# Antibody substitutions against a Rhodobacterales heat shock protein

The target was a heat shock protein from Rhodobacterales, possibly a single domain: MSDSPAQIRLDKWLWHARFFKTRTLSAKTVSGGHVRVNGTKVGKPAHKVGVGDTLTFAQGRDIRVVRVVAPGERRGPAPEAQQLYDDLTPIKDSVPRSPRYEGKGRPDKKERRQIQLFKSGPLE

Starting antibody Fv, with heavy and light chains each numbered sequentially: VH: QVQLQQSGPELVKPGVSVKISCKASGYDFKSSLLYWVKQRPGQGLEWIGWIIPFNGFTKYNEKFKGKATLTADTSSSTASMQLSSLTSEDSAVYFCARRENSSLAYWGQGTSVTVSS VL: DIVLTQSPASLAVSLGQRATISCRASESVRIAEVNLLNWYQQKPGQPPKLLIYRASILQSGIPARFSGSGSRTDFTLTINPVEADDVATYYCQQSGNDPLTFGSGTKLEIK

Backbone model:
């Protein structure tokens, strides 16, 4: 049970880790083509992920990059959920140690605008 | 403020087992990965494995599978490592360390294990 | 397994000068845009002490004379200026792929 192959459905894991409030929203995010596993887009919510897999996905307007540390036994409280992954979401504007938004997920308003503009890129 | 207090030195005979403890304080023990690391005298550092205390999930370096067994007791905030079938190769200092930001930010003081015939 | 090769194995530096320690990984330790390479200082009878994480981020409480740089496979720890308290062995360590591995160490001495 806890000794199973350490793999879990992608949609369930995203829900365990509290990236999405419900299993349904998590599954829709995967089937909508908004999640990559190890760089490859995955459309199947039942796709198995495990320890060491890197996930890139949209969460609202933000792009998150996380590495799976554990599958989790349940959707627990936020401190428990945060131990299921390493947050590797890039930080372009030099919060050197513990990025401010890593504490509860968001950069301040100015940083968010700059990150969004940077991610959109100069279009042309 | 984060502290990892390890059990004292062990002098043991070959072939027996030993259990090293690591008591945590100053942080939420059950919510952080705890790593175990081996250092033989004059040699580098080797990762043994890690444990997530809240559910007991473990990952081992293949080299240490069958040698080390990691457990955690969240009620006492204590992680333990059992080393089995000891040989002179197991004589070393063993550290527990707390993971933070994909690194080992806080370390126990080390537990010396000496296996003597 | 990712092998970390440190150079030099030992280094003697005058007080006030710059020390440079190299760490080369056999495979990239970069995941996404994050370099998962850490640096530790260890003095005899003590546990390792984290100096730099994610290649270049200074750990809280570590003096600014320590810095890290590099990407993917080639990394550098710089101590400038070197002080007497810096006599120690320095290790790089990667968290990019299991098993987690350490470099062989670089011993720093004062000339």

All structures and effects were computed by prediction, and nothing was measured in a laboratory.

## 1. Light I57T and S95T

Light I57T with S95T left predicted binding essentially unchanged, and the parent sequence stayed. Light position 57 in CDR-L2 had no stable contact before or after, while T95 in CDR-L3 preserved serine's backbone hydrogen bond to target R67. The pose shifted: among other exchanges, heavy S32 replaced S31 in bonding to target Q83, and heavy D28 approached the like-charged target E80.

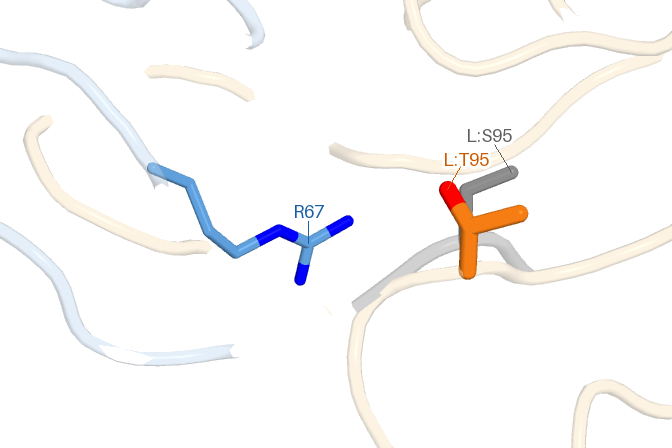
Light S95T beside target R67, with the old side chain gray, the new one orange and target residues blue. In every panel, a dashed line is a polar contact in that particular model; the text counts only contacts that most of the models share.

## 2. Heavy W50E and F57H

Predicted binding was reduced by heavy W50E and F57H. In CDR-H2, W50 had packed against target V69, and F57 against target V51, A70 and P71. In a shifted pose, E50 only grazed target V51, and H57 target S4 and A6. Polar replacements probably suited this nonpolar patch poorly.

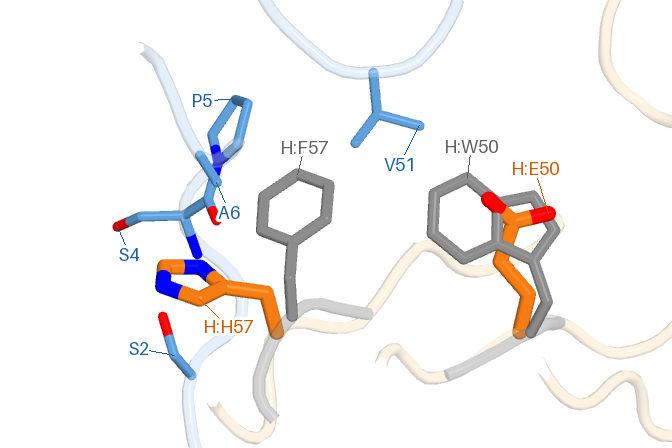
Heavy F57H and W50E near target S4, A6 and V51, with the old binder overlaid on the new pose.

## 3. Light A32Y and V34D

Light A32Y and V34D had a strongly negative predicted effect. In CDR-L1, A32 had brushed target V65 and V34 had rested against target L88. The candidate could not be placed reliably, so crowding by tyrosine and a charge beside leucine remained only possible explanations.

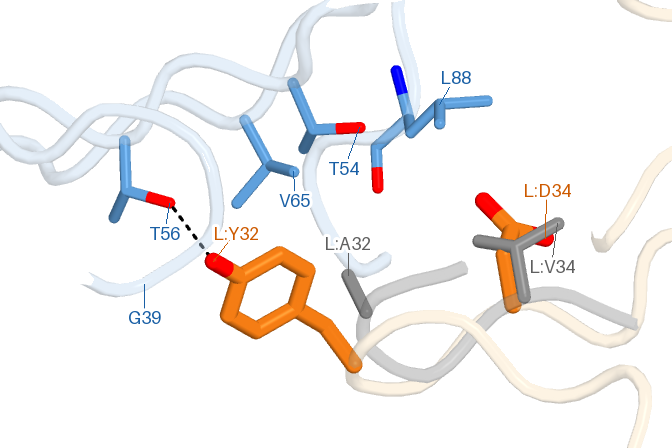
Light A32Y and V34D with target V65 and L88.

## 4. Heavy N55S and light S95T

With heavy N55S and light S95T, predicted binding improved, and this candidate became the parent sequence. The smaller heavy S55 in CDR-H2 still packed against target E73, and light T95 kept the backbone bond to target R67. The pose moved, but these contacts did not explain the gain. S95T had appeared in an earlier neutral pair, hinting at a role for N55S without isolating it.

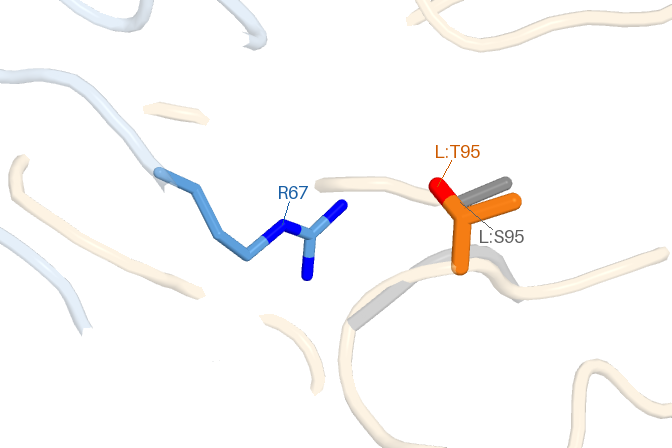
Light S95T beside target R67.

## 5. Heavy I52Q and light I31Q

The predicted effect of heavy I52Q and light I31Q was negative. Heavy position 52 in CDR-H2 made only faint contacts either way. Light I31 had packed against target T54, R67 and L88, which glutamine merely skimmed, suggesting that a nonpolar side chain fitted better. Heavy R99 gained a hydrogen bond to the target Y85 backbone, but heavy L33 and W50 lost their packing on target V69, as did heavy F57 on target V51.

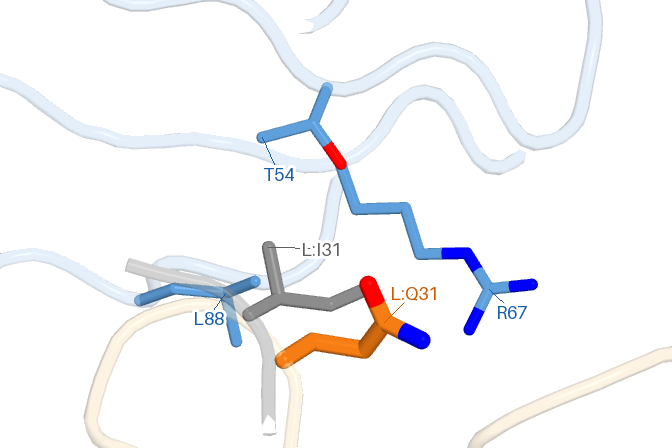
Light I31Q with target T54, R67 and L88.

## 6. Heavy S31T and light R54T

Heavy S31T and light R54T reduced predicted binding. In a shifted pose, heavy T31 in CDR-H1 packed against target P79, which serine had only brushed. Light R54 in CDR-L2, however, had hydrogen-bonded to the target D87 backbone, and threonine made no lasting contact, probably for lack of reach.

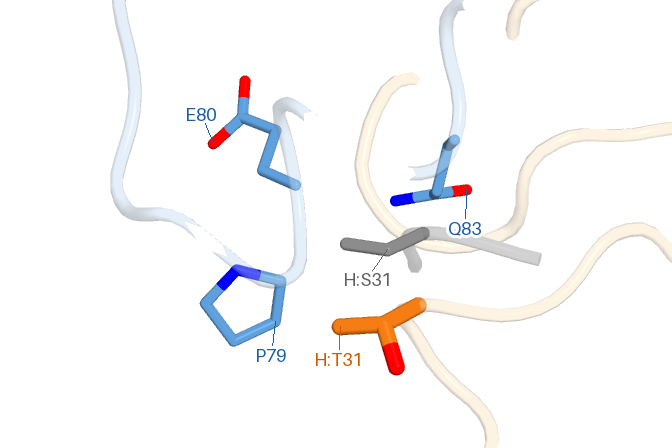
Heavy S31T with target P79, E80 and Q83.

## 7. Heavy S32D and S55Y

Predicted binding fell sharply with heavy S32D and S55Y. S32 in CDR-H1 had lain lightly against target Q83, and S55 had packed on target E73. No dependable pose emerged. Aspartate may have been repelled by this acidic region, or tyrosine may have been too bulky.

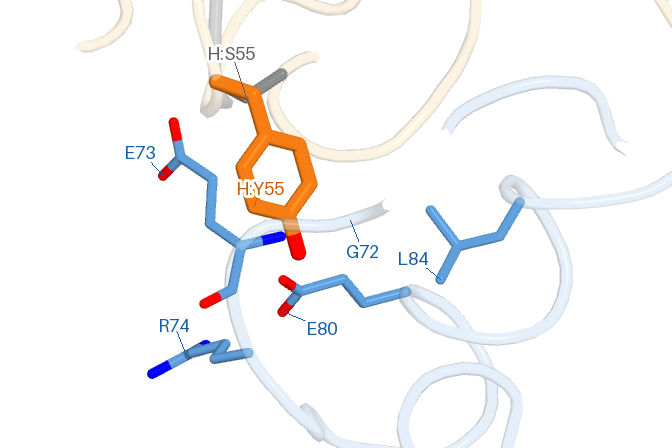
Heavy S55Y near target E73, R74 and E80, with the candidate overlaid on the earlier pose.

## 8. Heavy T58I and light I31L

Heavy T58I with light I31L made no appreciable difference to predicted binding, and neither was kept. Heavy position 58 in CDR-H2 remained without stable contact. As the pose shifted, light L31 retained packing against target R67 and L88, though not T54. Similar size and hydrophobicity probably made leucine tolerable.

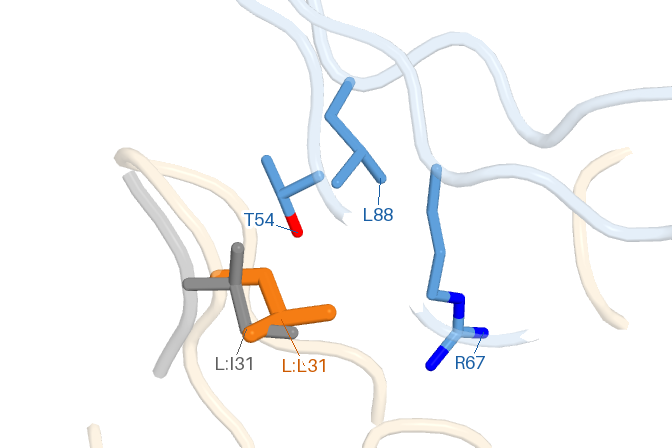
Light I31L with target T54, R67 and L88.

## 9. Light A32S and G96D

For light A32S and G96D, the predicted effect was negative. S32 packed on target V65 as alanine had, and D96 in CDR-L3 retained glycine's backbone bond to target R67. The pose changed, but these preserved contacts offered no clear cause. A hydroxyl beside valine or the loss of glycine's flexibility might have contributed.

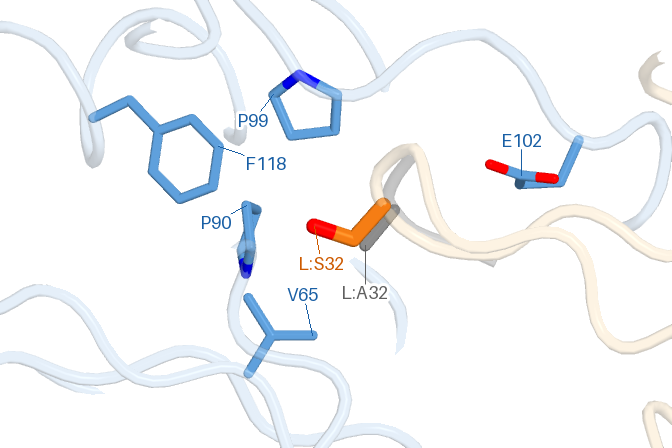
Light A32S near target V65 and P90, with the old binder overlaid on the new pose.

## 10. Light I31W and T95D

Light I31W and T95D greatly reduced predicted binding. I31 had nestled against target T54, R67 and L88, while T95 had bonded to target R67 through the backbone. The new pose was too uncertain to interpret. Tryptophan may have overfilled the site, although aspartate could also have been responsible.

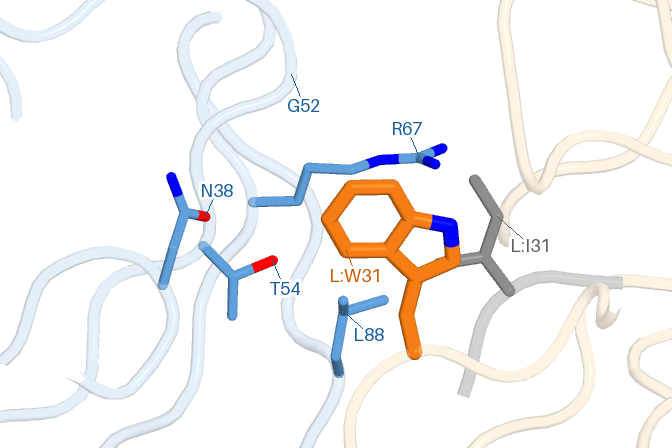
Light I31W with target T54, R67 and L88.

## 11. Light A32D and Q59H

A large drop in predicted binding followed light A32D and Q59H. Position 59 in CDR-L2 had no stable contact in either form. A32's packing on target V65 gave way, in a shifted pose, to D32 grazing target T56 and V65. Every candidate replacing this alanine had lost ground, suggesting a preference for a small nonpolar residue, though each carried another substitution.

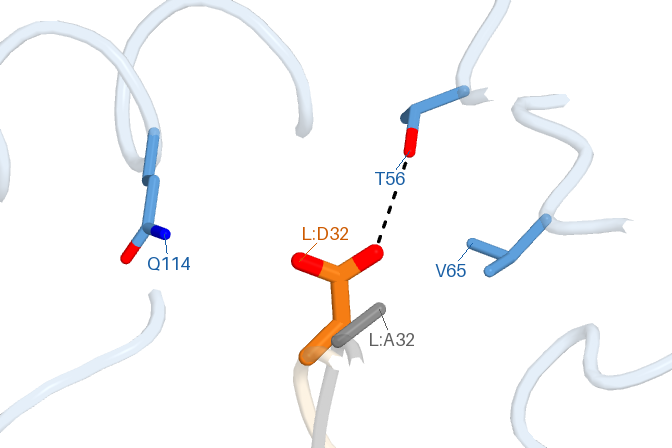
Light A32D near target T56 and V65, with the old binder overlaid on the new pose.

## 12. Heavy S31T and F57N

Heavy S31T combined with F57N reduced predicted binding. T31 packed against target P79 and E80, but N57 only brushed target P71, G72 and E73, giving up phenylalanine's packing on target V51, A70 and P71. As with histidine earlier, losing the hydrophobic ring was a plausible cause. S31T, also part of an earlier losing pair, could not be cleared.

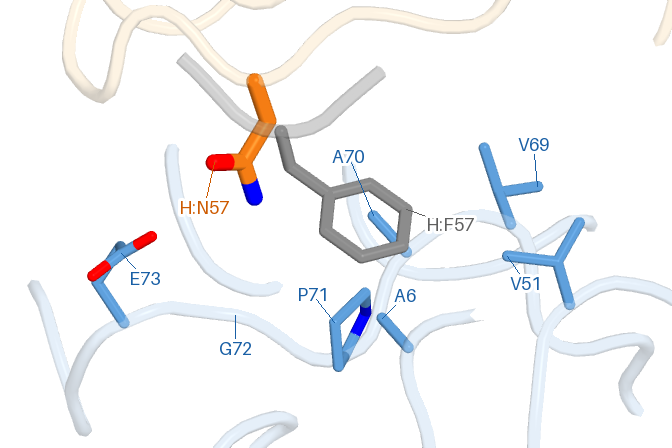
Heavy F57N with target V51, A70, P71, G72 and E73.

## 13. Heavy F54H and light V34T

The pairing of heavy F54H and light V34T had a negative predicted effect. Heavy H54 in CDR-H2 kept phenylalanine's packing on target E80 and added a hydrogen bond to it. Light T34 traded valine's packing on target L88 for a bond to its backbone, and the pose shifted. The new bonds may not have repaid the cost of stripping water from polar groups.

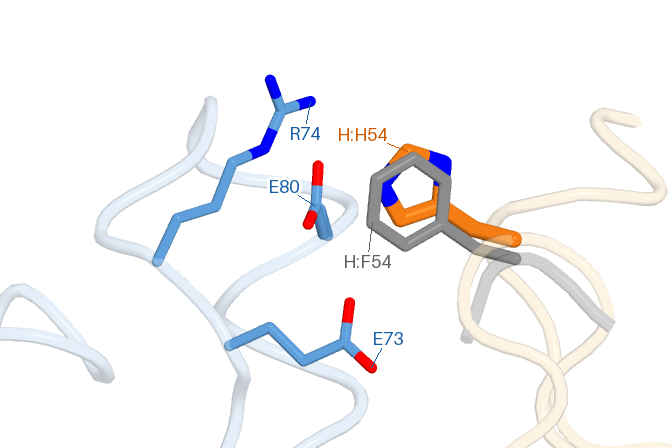
Heavy F54H with target E73, R74 and E80.

## 14. Heavy S102T and L104M

Heavy S102T and L104M improved predicted binding, and both were carried forward. In CDR-H3, T102 packed against target D86, which serine had scarcely reached, plausibly thanks to its extra methyl group. Position 104 had no stable contact before or after, though an indirect effect remained possible. Heavy W50 gained packing on target V51, while heavy L33 lost it on target V69.

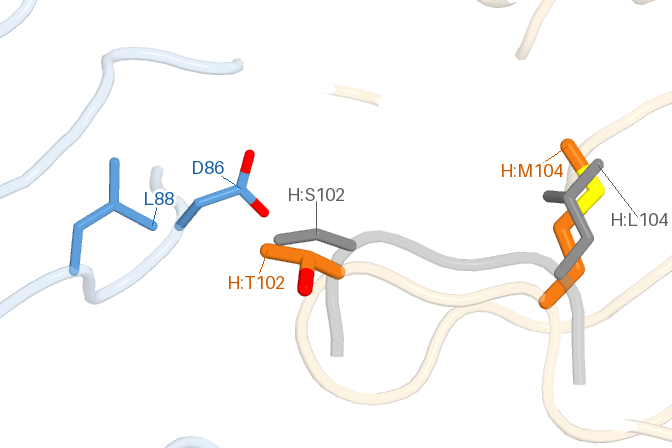
Heavy S102T and L104M with target D86 and L88.

## What the predictions favored

The best design carried heavy N55S, S102T and L104M with light S95T. Its predicted binding was greatly improved over the start, and its modelled interface was confident.

Final sequence: VH: QVQLQQSGPELVKPGVSVKISCKASGYDFKSSLLYWVKQRPGQGLEWIGWIIPFSGFTKYNEKFKGKATLTADTSSSTASMQLSSLTSEDSAVYFCARRENTSMAYWGQGTSVTVSS VL: DIVLTQSPASLAVSLGQRATISCRASESVRIAEVNLLNWYQQKPGQPPKLLIYRASILQSGIPARFSGSGSRTDFTLTINPVEADDVATYYCQQTGNDPLTFGSGTKLEIK

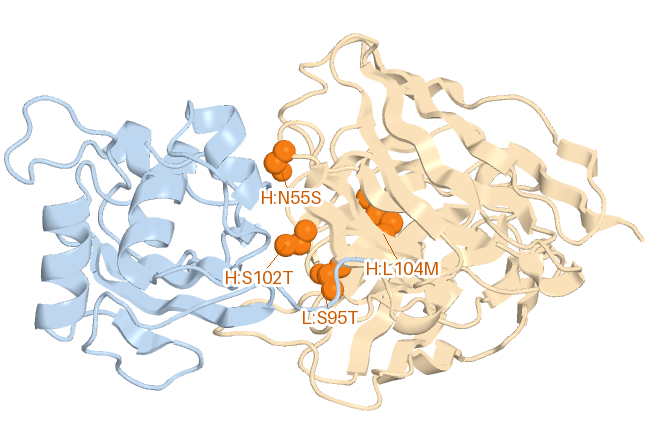
The whole final complex, with the target pale blue, the binder pale orange and side chains differing from the start as orange spheres.

Because substitutions came in pairs, preferences at single positions remained inferences. The predictions favored aromatic heavy W50 and F57 over target V51, V69, A70 and P71, with heavy F54 against target E80 and a small heavy S55 against target E73. On the light chain, they favored isoleucine or leucine at 31 and valine at 34 around target L88, and alanine at 32 beside target V65.

Polar contacts accompanied this packing. Heavy R99 formed a salt bridge with target D86, against which heavy T102 also packed. Heavy S31, L33 and R99 hydrogen-bonded to target Q83, light R54 to the target D87 backbone, and light T95 and G96 made backbone bonds to target R67.

The predictions argued against making the hydrophobic contacts polar, shortening light R54, placing large aromatics at light 31, light 32 or heavy 55, and introducing acidic residues at the interface positions tried.